# Substitutions in a minibinder against a Stage 0 sporulation protein A homolog

The target was a Stage 0 sporulation protein A homolog from Bacillota, possibly a single domain of it.

Target sequence: MFLINILLVDDHALFSKSLEIALSDYSEIQAFDSINDISQIDNFIESQKPDIILMDINLKNIASEDGLELTKQILNCHPEQKIVILSGYDLPVYRSEAKKIGAKGFINKNIEPEKLISLLSKILHNAIIFDKEVLFLEELTDSEKQILQFIADGMKRKEIASTLYISERTLSNHLQHIFEKLGVTSSVEAVTKAIQMGYIPPIC

Starting minibinder: SRRRRKLKRLIELLEKYYAENREEVFEEIVELIRELFGEDFSEEEVRESFEEPIEFIAIYNFLRAKLKRE

Modelled complex:
Amino acid sequence: MFLINILLVDDHALFSKSLEIALSDYSEIQAFDSINDISQIDNFIESQKPDIILMDINLKNIASEDGLELTKQILNCHPEQKIVILSGYDLPVYRSEAKKIGAKGFINKNIEPEKLISLLSKILHNAIIFDKEVLFLEELTDSEKQILQFIADGMKRKEIASTLYISERTLSNHLQHIFEKLGVTSSVEAVTKAIQMGYIPPIC
Amino acid sequence: SRRRRKLKRLIELLEKYYAENREEVFEEIVELIRELFGEDFSEEEVRESFEEPIEFIAIYNFLRAKLKRE
């Protein structure tokens, strides 16, 4: 069993704390630190020597540059540092650029913690992780995608049913079928999976 | 345990807030977050995070994973 020191670079305090809490029971994690001040990164690398930096691609509140550009700058000065990009969206341009600049992985920001630890352990042992998620056997229909988009937009079931000119019971049957196709049990999980799979776009 | 019950309650309220658009539960959500996270997050900080669907979904899933291990 290897112990992992993690530095998270992220400007979303609630996300950072929730990830810390989710990882707190895993003995594989020796240290988990987060930074929202990019000027501290070089000093942290030199003093604490994190095994892996998790770099949020969206750093709009703490940097004029996105996390990909910051990663490029860090690797220029610390070429041995393992950096993994976290993104809420699987955009091919971002994944391709992350690989080009020398990041060791491109991972979805809402990854299950047990899966995250498994991937980070592999990266600690020199794996490079850029794989897409496996496609579902059965695809969502356009109607099913529309229902998920309404849920992602915050619409209530009654409002969705009214908009689609169907009963709430009919909507619930559609949702159950969508959940079965996605392998999930809640609307929140369904929207998460749908965004991960590219069925619905990032929220504007 | 008391902590587990509060974590389960928070997850249930997050589902109501997000999927059912139940704004009335927001203050209880903030109270539970402050208690469970051990930090005095402002209502504004929580609301900003929740207005980003990807951030909300990630937080929700991390809390569910924590409940599963407890």

All structures and effects described here were computed, and none was measured experimentally.

## 1. Y60M and F62M

Binder substitutions Y60M and F62M left predicted binding about the same. M60 lost the tyrosine's contact with target V188. M62 covered the same target patch as phenylalanine (F15, S18, L19, A22 and P113) and also reached N110, suggesting that this largely nonpolar site did not require a ring. The starting sequence remained the working design.

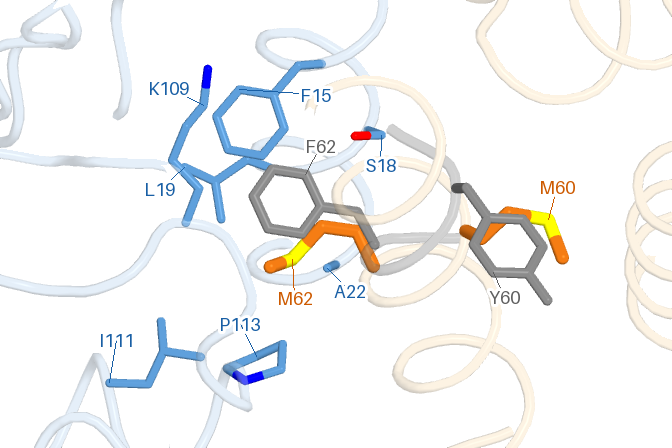
F62M and Y60M with target F15, S18, L19, A22 and P113, with old side chains gray, new ones orange and target residues blue. Here and below, any dashes link polar atoms that lie close in one sampled model; the text counts only contacts that most of the models share.

## 2. F37Y and I57Q

With F37Y and I57Q, the mutant was predicted to bind more tightly, and it became the working design. Y37, in helix 2, kept the ring against target L14, K17, S18 and I21 while adding a hydrogen bond to S18. Position 57 left target T192 and only grazed N110. The binder also shifted on the target, and neither substitution could be credited alone.

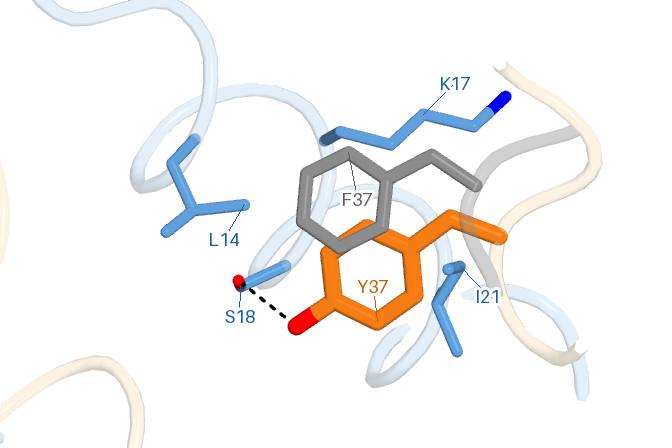
F37Y beside target L14, K17, S18 and I21.

## 3. L36F, Y37F, E39K and Q57L

The calculation disfavored L36F, Y37F, E39K and Q57L together. The binder moved, with F36 resting against target I21 and L57 against N110, while F37 lacked the hydrogen bond to S18. Loop residue 39 lost its contact with target K17, plausibly because the two lysines repelled each other.

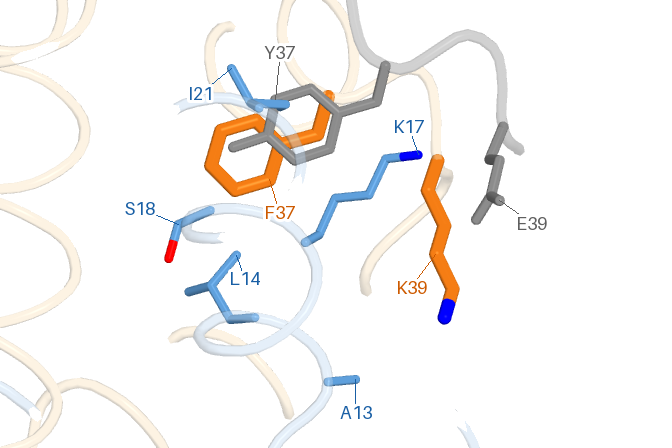
Y37F and E39K near target A13, L14, K17, S18 and I21.

## 4. E31Q and F62K

E31Q with F62K was predicted to weaken binding. Position 31 had no lasting target contact in either form. In an altered binding position, K62 hydrogen-bonded to the target backbone at K109 and I111 but lost F15. Those bonds may not have repaid the cost of placing a charge in a nonpolar patch.

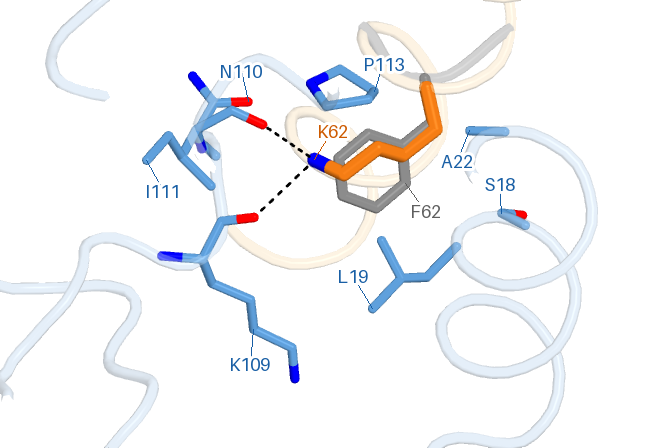
F62K among target S18, L19, A22, K109, I111 and P113, with the old binder overlaid on the new pose.

## 5. F41M and S49R

F41M and S49R produced a large predicted loss. M41 still met target A13, L14 and K17, and R49 gained a salt bridge to D11. However, binder V46, E55 and I59 lost contact with target L14, H12 and F15, respectively. Removing the ring or adding the bulky arginine may have loosened the surrounding fit.

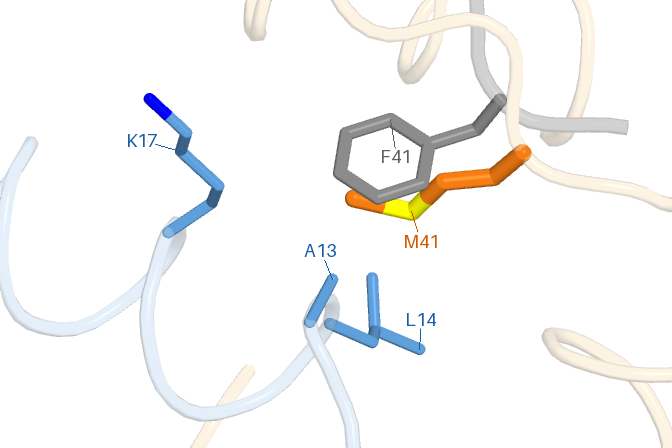
F41M against target A13, L14 and K17.

## 6. S49I and I54Q

The calculation was essentially indifferent to S49I and I54Q. I49, in helix 3, extended its contact from target L14 to H12 and F15. Q54 stayed against target G88 and Y89 and hydrogen-bonded to the latter. Meanwhile binder F41 left target K17 and binder F50 left L14, perhaps cancelling the additions. The working design was unchanged.

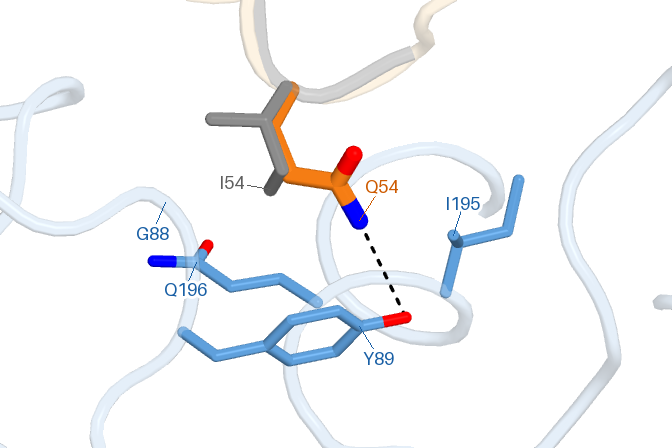
I54Q near target G88 and Y89, with the old binder overlaid on the new pose.

## 7. I33V and Y37H

The mutant carrying I33V and Y37H was a much poorer predicted binder. V33 still touched target L14, and H37 kept all the tyrosine's partners, including the hydrogen bond to S18. The binder shifted, but these contacts did not explain the size of the loss.

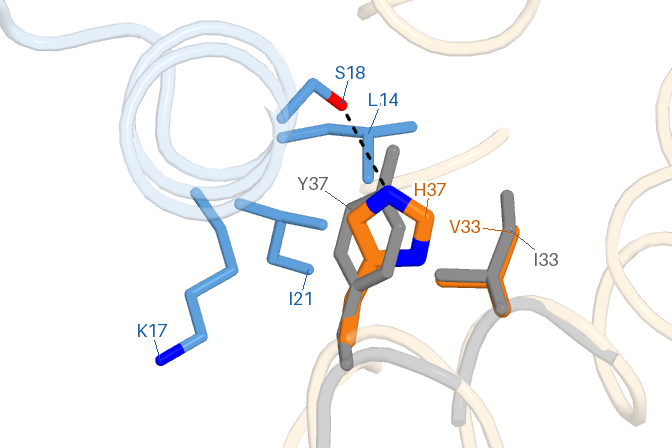
Y37H and I33V beside target L14, K17, S18 and I21, with the old binder overlaid on the new pose.

## 8. Y18K, E31Q, Y37F and F62L

Binder substitutions Y18K, E31Q, Y37F and F62L gave a predicted gain, and all were carried into the working design. Binder positions 18 and 31 made no stable target contact. F37 gave up the hydrogen bond to target S18, which was evidently dispensable here. L62 kept all of phenylalanine's partners and may have fitted them more comfortably, although the contacts did not reveal the source of the gain.

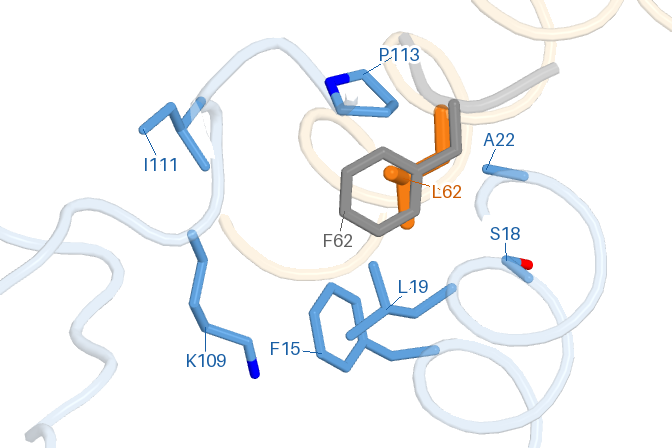
F62L among target F15, S18, L19, A22 and P113.

## 9. I54V and I59L

I54V and I59L, both in helix 4, were predicted to weaken binding. V54 preserved the contacts with target G88 and Y89. L59 kept target L14 but lost F15 and S18. Leucine branches farther from the backbone than isoleucine, so the same atoms probably filled this space less well.

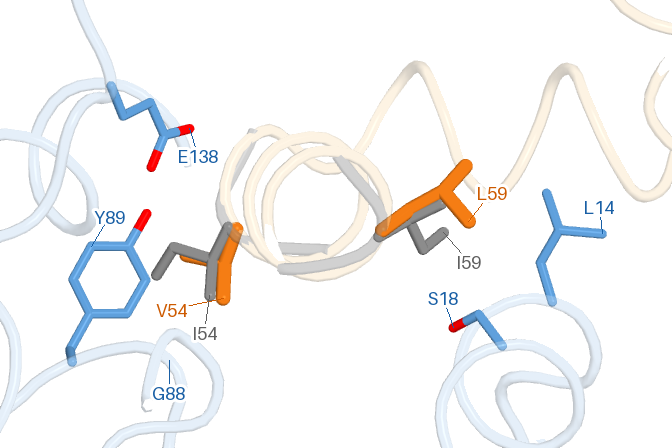
I54V and I59L with target L14, S18, G88 and Y89, with the old binder overlaid on the new pose.

## 10. E39D and I59L

Pairing E39D with I59L also brought a predicted loss. D39 maintained the salt bridge to target K17, whereas L59 again lost target F15 and S18. The same defect in two different pairings pointed to I59L as the likely cause.

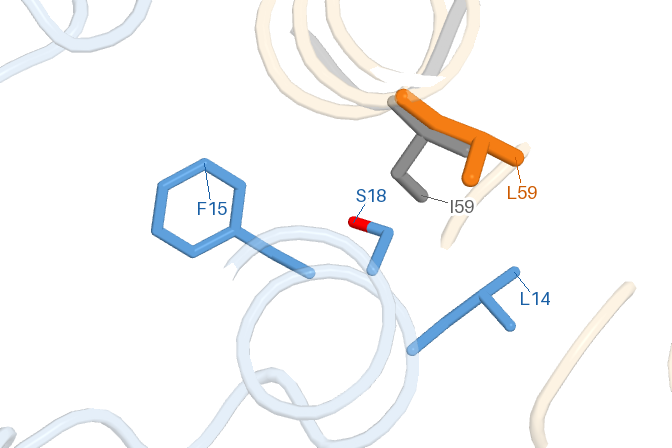
I59L near target L14, F15 and S18.

## 11. E52L and E55K

With E52L and E55K, the mutant was predicted to bind more weakly. L52 touched target H12 but could not hydrogen-bond to it as glutamate had. E55 had formed a salt bridge with target K109 while lying near the like-charged D56. K55 reversed this arrangement, pairing with target D10 and D56 but approaching K109. In this mixed-charge region, new salt bridges apparently did not make up for what was lost.

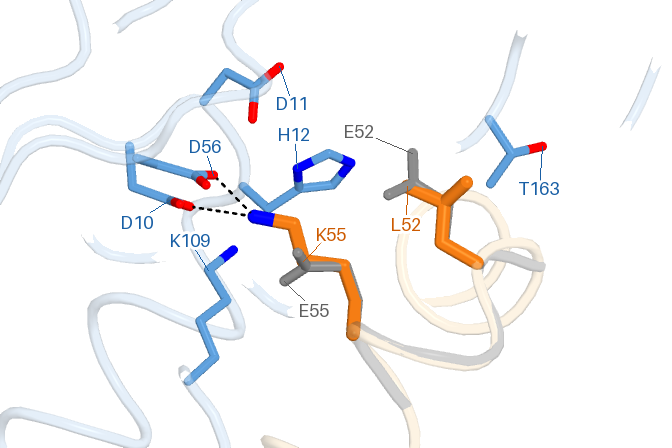
E55K and E52L near target D10, H12, D56 and K109, with the old binder overlaid on the new pose.

## 12. E55S, Q57H, I59W and K66S

The calculation strongly disfavored E55S, Q57H, I59W and K66S. S55 lost the salt bridge to target K109, W59 lost contact with S18, and H57, like glutamine, only brushed N110. S66 gave up lysine's salt bridge to target D25 and its hydrogen bonds to S24 and the I21 backbone. The damage was probably spread along helix 4.

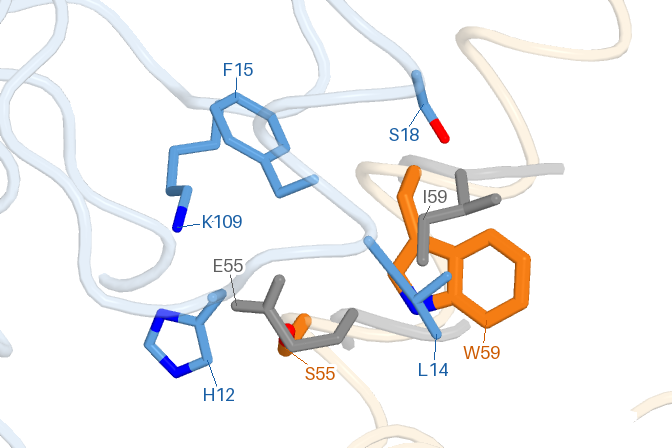
I59W and E55S with target H12, L14, F15, S18 and K109.

## 13. F41A, E55I, K66Q and R69Q

F41A, E55I, K66Q and R69Q were predicted to weaken binding greatly. A41 was too short to reach target A13, L14 or K17. I55 and Q66 lost their salt bridges to target K109 and D25, respectively, and Q69 traded a hydrogen bond to the D25 backbone for one to Y26. Both nonpolar coverage and charge pairing suffered, so their shares could not be separated.

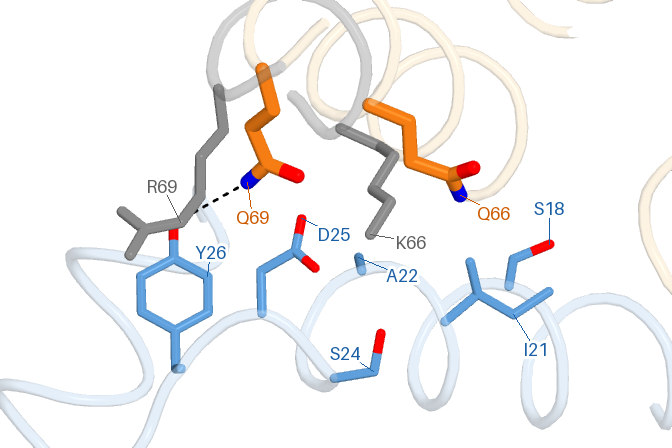
K66Q and R69Q near target I21, A22, S24, D25 and Y26.

## 14. R3Y, A58E, I59V and A65G

Combining R3Y, A58E, I59V and A65G yielded a poorer predicted binder. Position 3 remained marginal to the interface. E58 formed a salt bridge with target K109, but binder E55 lost its own, and the backbone hydrogen bond from position 58 to target N110 disappeared. V59 lost target S18, and G65 lost P113. Glycine may also have destabilized the helix.

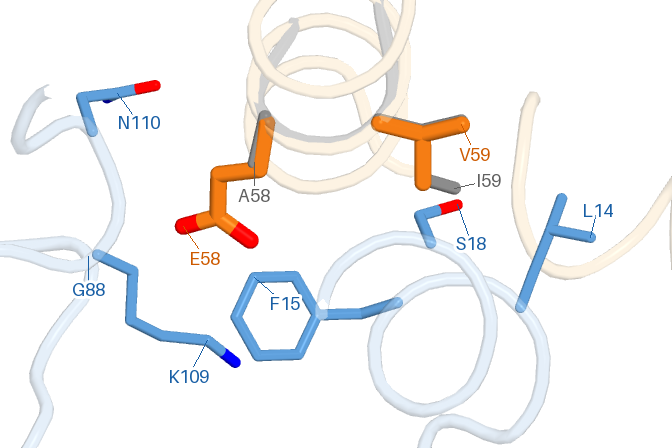
A58E and I59V with target L14, F15, S18, K109 and N110, with the old binder overlaid on the new pose.

## 15. L62S, A65H, K66W and R69Y

A large predicted loss followed L62S, A65H, K66W and R69Y. S62 retained only target S18, uncovering the nonpolar patch. W66 and Y69 lost the polar interactions around target D25. H65 added contact with target A22 and a hydrogen bond to Y26, which seemingly offered too little in return.

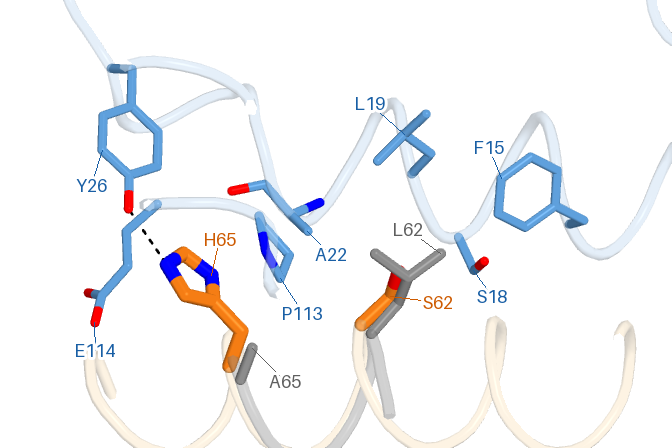
L62S and A65H near target F15, S18, L19, A22, Y26 and P113.

## 16. R3F and L62Y

R3F and L62Y made little difference to predicted binding, and the working design stood. F3 stayed clear of the target. Y62 covered leucine's patch and hydrogen-bonded to the target backbone at K109 and I111. K62 had made those bonds too, but tyrosine also kept target F15 and carried no charge, which may explain why it was tolerated.

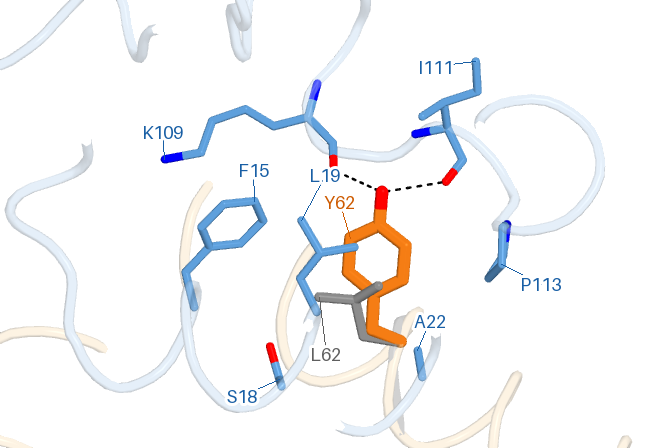
L62Y among target F15, L19, A22, K109, I111 and P113, with the old binder overlaid on the new pose.

## 17. E39V and E52D

The mutant with E39V and E52D was predicted to bind about as well as the working design and was not adopted. V39 touched target K17 without a salt bridge, and the shorter D52 lost the hydrogen bond to target H12. Neither polar loop interaction appeared essential.

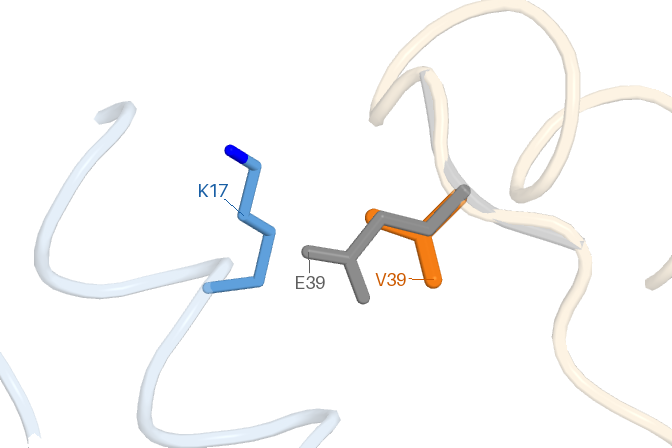
E39V beside target K17, with the old binder overlaid on the new pose.

## 18. F37L, E39V, I54G and E55L

F37L, E39V, I54G and E55L brought no clear predicted change and were not kept. L37 lost target L14 and S18, V39 lost the salt bridge to K17, and G54 left G88 and Y89. L55 exchanged the salt bridge to target K109 for contact with F15 and removed the repulsion from D56. That relief may have compensated, along with new contacts from binder E52 to target N58 and from binder P53 to Y89.

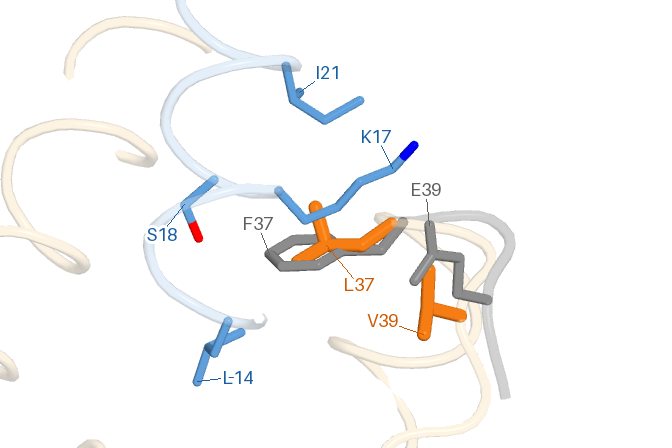
F37L and E39V near target L14, K17, S18 and I21.

## What the predictions favored for this target

The best design was mutant 8. It differed from the start by Y18K, E31Q, I57Q and F62L, with position 37 restored to phenylalanine, and its interface was predicted with confidence.

Final sequence: SRRRRKLKRLIELLEKYKAENREEVFEEIVQLIRELFGEDFSEEEVRESFEEPIEFQAIYNLLRAKLKRE

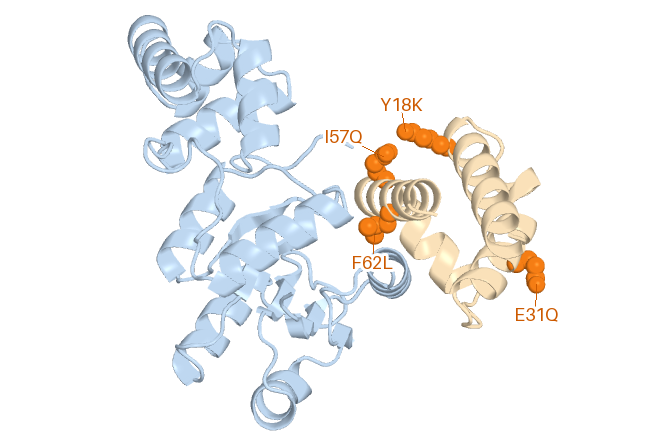
The final complex, with the target pale blue, the binder pale orange and side chains that differ from the start as orange spheres.

The predictions favored nonpolar coverage of the target helix running through L14, F15, S18 and A22. Binder I33, F37, F41 and F50 gathered around target L14, and I59 spanned L14, F15 and S18. Every mutant replacing I59 or F41 was disfavored, although always with other substitutions present. Position 37 accepted phenylalanine, tyrosine or, in one combination, leucine. Position 62 suited a sizeable, uncharged, mostly nonpolar side chain: leucine, phenylalanine, methionine or tyrosine.

At the edge of this surface, the calculation favored keeping binder K66 and R69 beside target D25, with the small A58 and A65 near target F15 and P113, respectively. The polar interactions of binder E39, E52 and E55 looked more negotiable. The predictions argued against lysine at binder positions 39, 55 or 62, serine at 62, and the pairing of V33 with H37. Extra hydrogen bonds or salt bridges were no reliable route to tighter predicted binding, especially when existing nonpolar contacts were lost.